# Redesigning a minibinder for a bacterial creatininase family protein

The starting design is a 78-residue minibinder that rests its second and third helices against a bacterial creatininase family protein.

Target sequence: MNIKEMNWQQVEDYLRNEDRAILPLGCTEQHAYLSLNTDAILAEKLAQDCASDLNIAVFPVVNYGVTPAFSAYPGTISLRVETLVNIIRDILDGLKKSGFKRIIILNGHGGNSAARMFVQEWLMDNPSMKVKWHDWWEAPKVWQKVEEIDPDANHASWMENFPWTRIANLNLPKVKKEMLNSKIPDQISPKEVREYLGDGSYGGAYYKDDSLMAELWQIAIEEARALLTDNWDK

Starting design: FFFLFPGYDPGMSDEELEAFFEEKLRAFIRTFKGKLSAAEAYHEAKEQLEQAFAANPELTAKQEKVGRRIARREALKI

The two are predicted to dock like this:
């Protein structure tokens, strides 16, 4: 159930028999030829798709995340770590106040991991609550499928190129980009990061056939859905 | 303290460290068999790895990737 399509009375009715909610997290950052909002689009759609058969509430996605290294690419907007932590704190406090008790943070962006330790601190202070954190793109079943399709997969590669992340009327490179074979040094500036990466892709093919992407998406749905249904009493 | 790293030695070769990760991550993740999904077990193992890597700055990003690969493989077995 999508919160953007509900009123407060419908949420009151929901909470009589259900206390689970999904909070999708994304980012606004360069993704080479893909949408600047790719991480948020993927996290929100995955949350909606995995929750639809279970009628579990999906909250609006957090469209901004922590991405300082890509700030030399126009349209990339990085939150401060402190700001992301405060956004998540306020949302979790609001969810608790409303009567939600079991929360899944469905994360679509690696830089948002800066807030994971905070969630543990929040749980220390809120022992009646349960929060799960899911980095969908690197989870075991999703990653196994990625490696079966093409192990040359990384940021802004084919593995993020779905019909809903594409920008219309673009000619993507047909030749795959050489995989990044070394880490980008932590000490270089965002300008130097852009000089090093060029188009922003970390390597691999820019797209795959939609039937393969549909298979991958179905595995992502199934892996995320397991967190909704199982193992809340640990 | 970190469940993963009793017996860790900073002098380990990459091969020794990989064998150490295999032993420790397998044992840790198997405790979740019948209790957690693969994704949930992987998340628990990933948290242990990240804490251990934050506490041991000599460990490299390549070694962390090896640890994550092992954790995914072992999580899929439960």
């Amino acid at each position: 159930m999508n919160i953007k399509e509900m009123n407060w009375q419908q949420v009151e009715d929901y909470l009589r028999n259900e206390d689970r909610a999904i909070l999708p997290l994304g980012c606004t950052e360069q993704h080479a030829y893909l949408s600047l909002n790719t991480d948020a689009i993927l996290a929100e759609k995955l949350a909606q798709d995995c929750a639809s058969d279970l009628n579990i509430a999906v909250f609006p996605v957090v469209n901004y995340g922590v991405t300082p290294a890509f700030s030399a690419y126009p349209g990339t907007i990085s939150l401060r770590v402190e700001t992301l932590v405060n956004i998540i704190r306020d949302i979790l406090d609001g969810l608790k106040k409303s009567g939600f008790k079991r929360i899944i943070i469905l994360n679509g962006h690696g830089g948002n991991s800066a807030a994971r330790m905070f969630v543990q601190e929040w749980l220390m202070d809120n022992p009646s609550m349960k929060v799960k954190w899911h980095d969908w793109w690197e989870a075991p079943k999703v990653w196994q499928k990625v490696e079966e399709i093409d192990p040359d997969a990384n940021h802004a590669s084919w593995m993020e190129n779905f019909p809903w992340t594409r920008i219309a009327n673009l000619n993507l490179p047909k030749v795959k980009k050489e995989m990044l074979n070394s880490k980008i040094p932590d000490q270089i500036s965002p300008k130097e990061v852009r000089e090093y990466l060029g188009d922003g892709s970390y390597g691999g093919a820019y797209y795959k056939d939609d039937s393969l992407m549909a298979e991958l998406w179905q595995i992502a749905i199934e892996e995320a859905r397991a967190l909704l249904t199982d193992n809340w009493d640990k | 303290f970190f469940f993963l790293f009793p017996g860790y030695d900073p002098g380990m070769s990459d091969e020794e460290l990989e064998a150490f990760f295999e032993e420790k991550l397998r044992a840790f993740i198997r405790t979740f068999k019948g209790k957690l999904s693969a994704a949930e077990a992987y998340h628990e193992a990933k948290e242990q790895l990240e804490q251990a890597f934050a506490a041991n700055p000599e460990l490299t990003a390549k070694q962390e990737k090896v640890g994550r690969r092992i954790a995914r493989r072992e999580a899929l077995k439960i």

All structures and mutation effects here come from computation, not measurement. Below, residues numbered above 100 are the target's, and the rest are the binder's.

On helix 2, E40 forms a salt bridge with K132, K46 pairs with D135 and E138, and E47 and E50 pair with R116. On helix 3, R72 and L76 lie against P140.

## Step 1: S to N at position 37, H to Q at 43, R to K at 68

Loop residue S37 grazes A226, L227 and N231. H43 meets R116 and W133, and R68 pairs with E138. Do these mutations improve or worsen binding?

Prediction: They improve it, making this the running best.

N37 hydrogen-bonds to D230, Q43 keeps W133 and hydrogen-bonds to D135, and K68 retains the salt bridge. Amides donating bonds to acidic residues plausibly help.

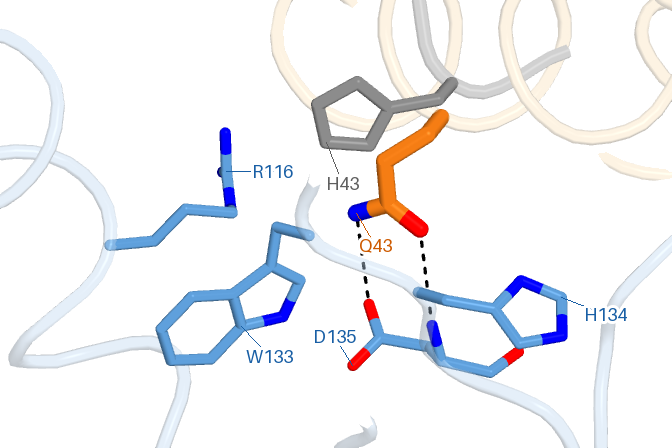
H to Q at position 43 near R116, W133 and D135, with the old side chain gray, the new orange and target residues blue. Here and below, any dashes link polar atoms that lie close in one sampled model; only those that persist from model to model count as bonds in the text.

## Step 2: L to K at position 36, E to Q at 50, R to E at 72

L36 brushes N231, and E50 sits near the like-charged E138. R72 bonds to E138's backbone and side chain while leaning on P140 and W143. For binding, is this an improvement or a regression?

Prediction: A large regression.

No reliable pose emerges. Reversing the charge beside E138 may cause repulsion.

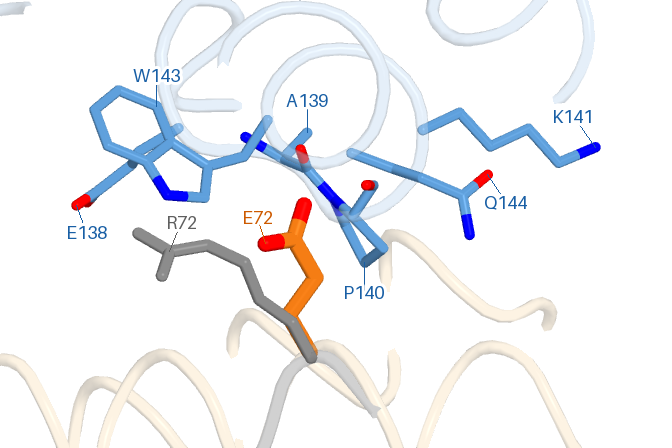
R to E at position 72, overlaid on the earlier pose near E138, P140 and W143.

## Step 3: N to F at position 37, R to I at 72, A to V at 75

N37 bonds to D230, R72 holds E138, and A75 skims P140. True or false: this variant binds less tightly than the running best.

Prediction: True, far less tightly.

Its placement is uncertain. Neither F37 nor I72 can form the old side-chain hydrogen bonds, a possible cause.

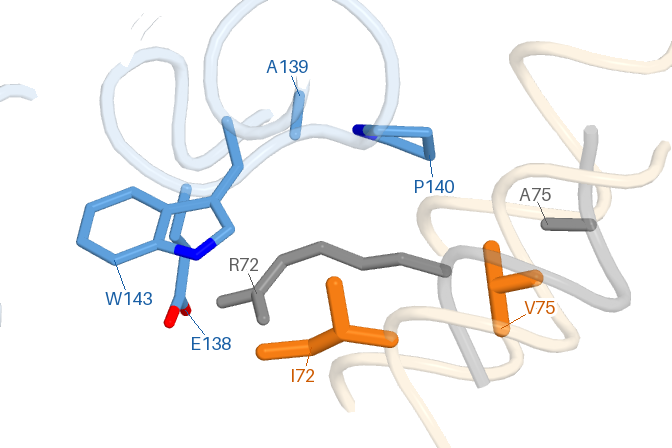
R to I at position 72 and A to V at 75, overlaid on the earlier pose near E138 and P140.

## Step 4: A to V at position 39, E to Q at 40, R to P at 72, L to K at 76

A39 touches E223, E40 engages K132 and N231, R72 holds E138, and L76 covers P140 and K141. Is affinity gained or lost?

Prediction: Much affinity is lost.

There is no dependable pose. Proline may distort helix 3, while K76 could repel K141.

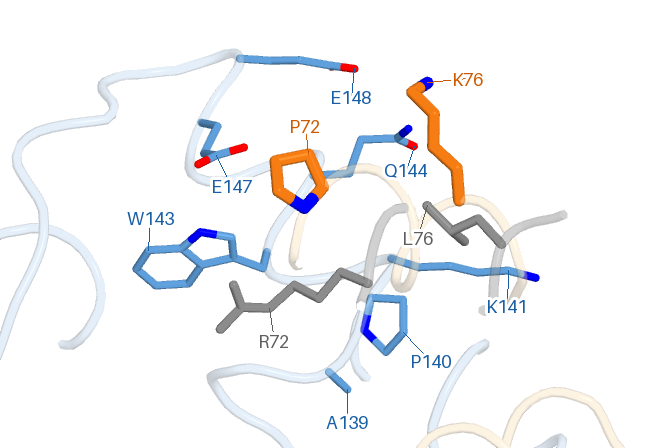
L to K at position 76 and R to P at 72, overlaid on the earlier pose near P140, K141 and W143.

## Step 5: N to S at position 37, A to E at 39, E to D at 40, E to Y at 47

The old residues contact D230, E223, K132 and R116, respectively. Does replacing them improve or worsen binding?

Prediction: It worsens binding greatly.

The pose is unresolved. E39 may repel E223, and the salt bridges from positions 40 and 47 may suffer.

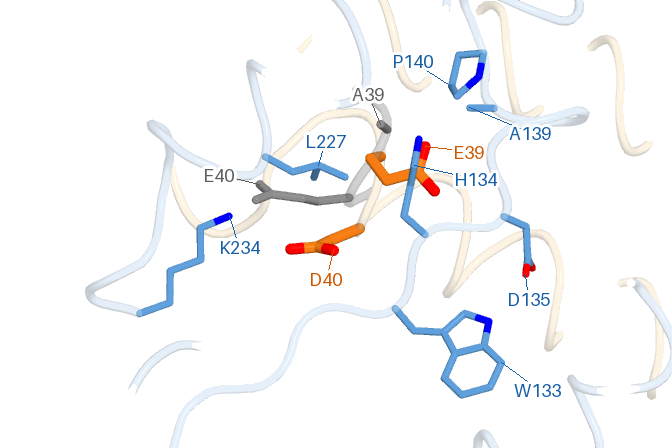
A to E at position 39 and E to D at 40, with W133, H134 and L227.

## Step 6: Q to L at position 43, Q to W at 51, A to V at 75

Q43 bonds to D135, while Q51 and A75 just reach M117 and P140. Is this a binding improvement or a regression?

Prediction: Neither; it performs about on par and is not kept.

L43 rests on R116 and W133, W51 on M117, and V75 on P140. Added nonpolar contact may offset losing Q43's hydrogen bonds and K68's salt bridge.

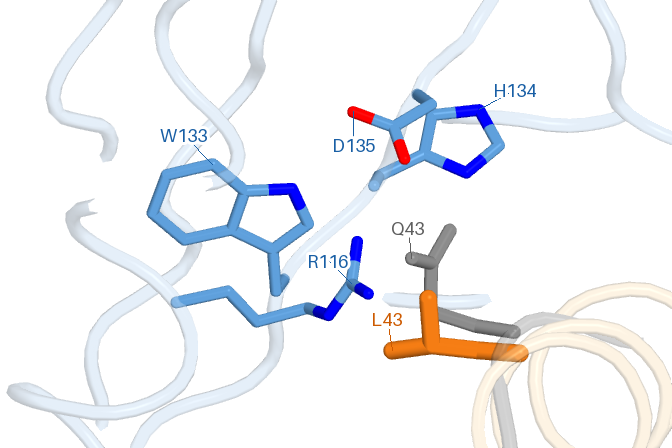
Q to L at position 43, with R116, W133 and D135.

## Step 7: A to P at position 38, Q to L at 51

On helix 2, A38 lightly touches P140, and Q51 brushes M117. True or false: this variant binds less tightly.

Prediction: False; it binds more tightly and becomes the running best.

P38 still only grazes P140, and L51 has no lasting contact. E50's repulsion from E138 disappears, but so does R72's salt bridge, so the contacts offer no clear explanation.

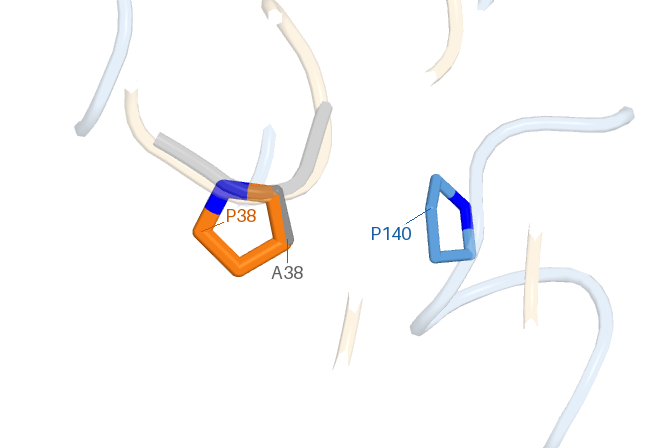
A to P at position 38, beside P140.

## Step 8: K to T at position 35, P to F at 38, E to I at 40

K35 skims N231 and K234, P38 grazes P140, and E40 bonds to K132 and N231. Does the variant gain or lose affinity?

Prediction: It loses heavily.

No convincing pose appears. Isoleucine cannot replace E40's polar bonds, which may contribute.

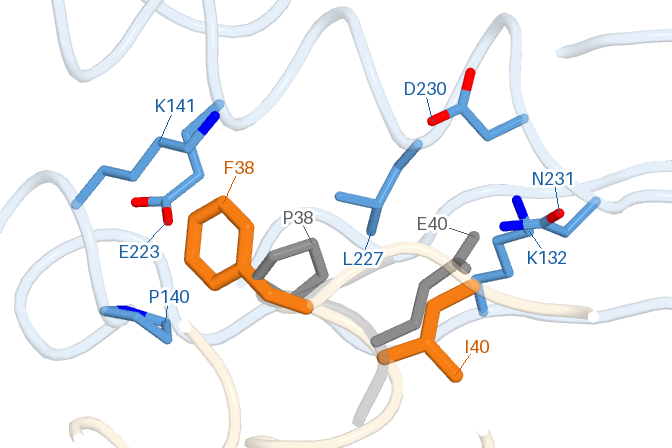
E to I at position 40 and P to F at 38, overlaid on the earlier pose near K132, P140 and N231.

## Step 9: A to S at position 61, K to R at 68, L to T at 76

Along helix 3, A61 meets K183, K68 now only brushes E138, and L76 covers P140 and K141. Does binding improve or worsen?

Prediction: It worsens sharply.

S61 keeps K183, and R68 and R72 gain salt bridges to E138, but T76 scarcely reaches P140. Losing leucine's nonpolar contact may outweigh the added charge pairing.

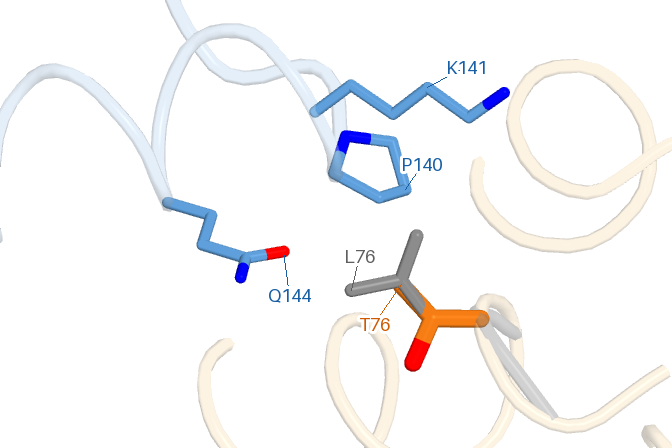
L to T at position 76, with P140, K141 and Q144.

## Step 10: N to S at position 37, Q to H at 43

N37 bonds to D230, and Q43 to D135. For binding, is restoring the starting residues an improvement or a regression?

Prediction: A regression.

Both bonds vanish. S37 makes only glancing contacts, though H43 bonds to W133's backbone. The amides appear useful as a pair, but their separate contributions are unknown.

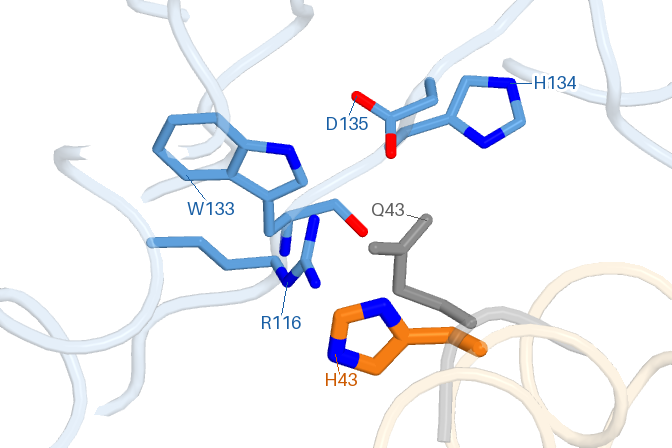
Q to H at position 43, with W133 and D135.

## Step 11: K to Y at position 35, A to T at 39

K35 grazes N231 and K234, while A39 sits against E223. True or false: this variant binds less tightly.

Prediction: True, by a wide margin.

The binder cannot be placed reliably. Branched threonine may crowd the interface or strain helix 2, though tyrosine could also be responsible.

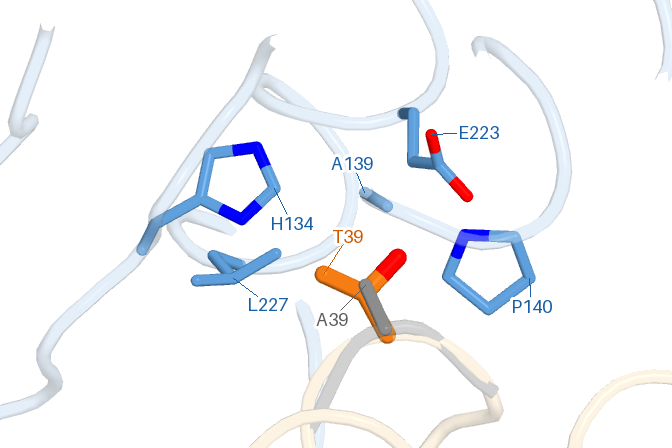
A to T at position 39, overlaid on the earlier pose near H134, E223 and L227.

## Step 12: A to S at position 39, E to Q at 47, R to Y at 72

A39 touches E223, E47 pairs with R116, and R72 bonds to E138's backbone. Is affinity gained or lost?

Prediction: A great deal is lost.

S39 hydrogen-bonds to H134, Q47 to Q120, and Y72 to E147. These new bonds apparently fail to compensate for the contacts they displace.

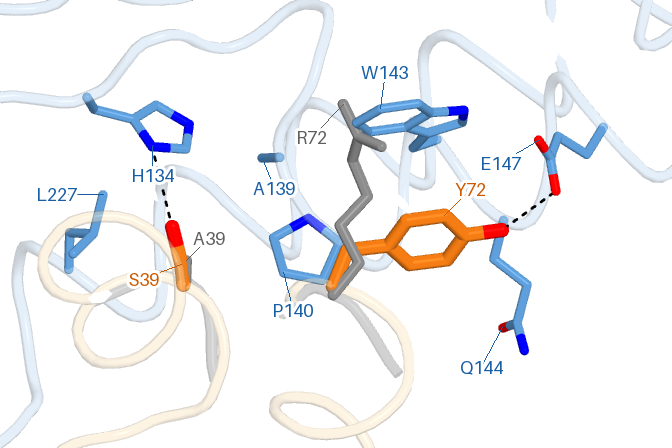
R to Y at position 72 and A to S at 39, with H134, W143 and E147.

## Step 13: E to L at position 40, Q to Y at 43, K to H at 46, A to F at 75

E40 pairs with K132, Q43 and K46 engage D135, K46 also holds E138, and A75 skims P140. Does binding improve or worsen?

Prediction: It worsens greatly.

No trustworthy pose results, perhaps because much of helix 2's polar network goes at once.

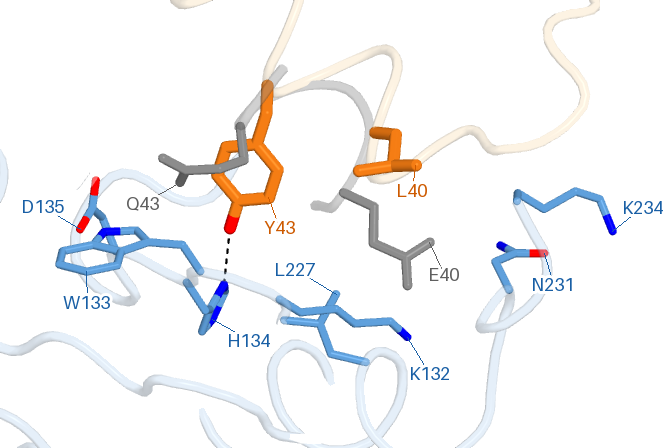
Q to Y at position 43 and E to L at 40, with K132, D135 and N231.

## Step 14: E to R at position 22, R to Q at 30, E to Q at 47, A to L at 52

E47 pairs with R116. A52 and helix 1's E22 and R30 make no sustained target contact. Is this a binding improvement or a regression?

Prediction: An improvement, giving a new running best.

Q47 hydrogen-bonds to R116 and Q120, while the others stay off the interface. Those bonds may help, but Q47 also appears in step 12's loss, and the other mutations could act indirectly.

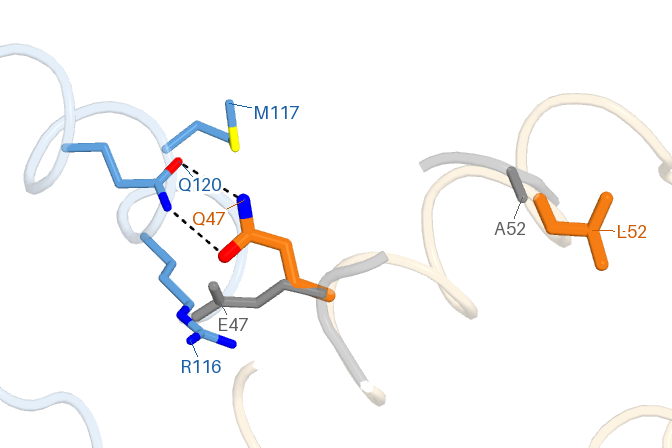
E to Q at position 47 and A to L at 52, with R116, M117 and Q120.

## Step 15: L to E at position 59, T to E at 60, A to Y at 61, R to V at 72

In a loop, L59's backbone bonds to K183, and T60 lacks a stable contact. A61 grazes N181 through K183, and R72 holds E138's backbone. True or false: this variant binds less tightly.

Prediction: True, so the running best stands.

Y61 lies against N181 through K183, E60 brushes K183, and V72 keeps P140 and W143. The lost hydrogen bonds to K183 and E138 may explain the decline.

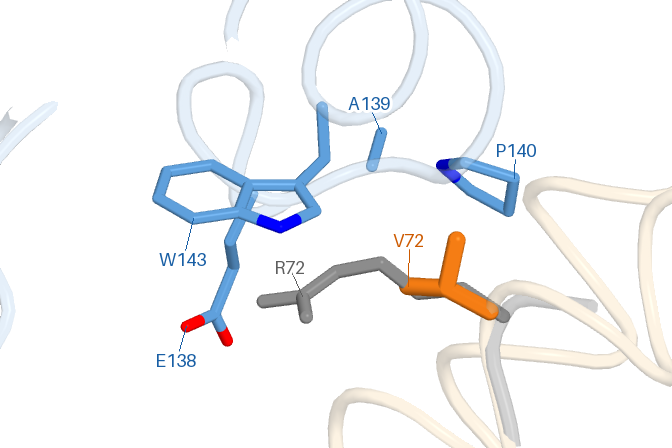
R to V at position 72, with E138, P140 and W143.

## The resulting design

The overall best comes from step 14 and is predicted to bind far better than the start. It carries the mutations of steps 1, 7 and 14.

Final design: FFFLFPGYDPGMSDEELEAFFREKLRAFIQTFKGKLNPAEAYQEAKQQLELLFAANPELTAKQEKVGKRIARREALKI

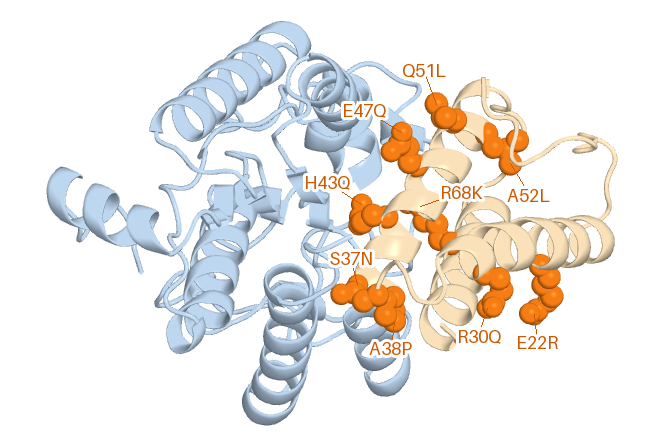
The final complex, with the target pale blue, the binder pale orange and side chains changed from the start as orange spheres.

## What this target wants

The predictions favor a polar face along helix 2 and its preceding loop: amides at 37, 43 and 47 for D230, D135 and R116/Q120, glutamate at 40 for K132, and lysine at 46 for D135 and E138. Small alanine is favored at 39. Y42, never varied, contacts E138 and P140.

On helix 3, they favor arginine at 72, which reaches E138's backbone while lying on P140 and W143, and nonpolar leucine at 76 against P140 and K141.

They argue against replacing A39, E40, R72 or L76. Every variant that does so fares worse, even when new bonds form, although none isolates a single position.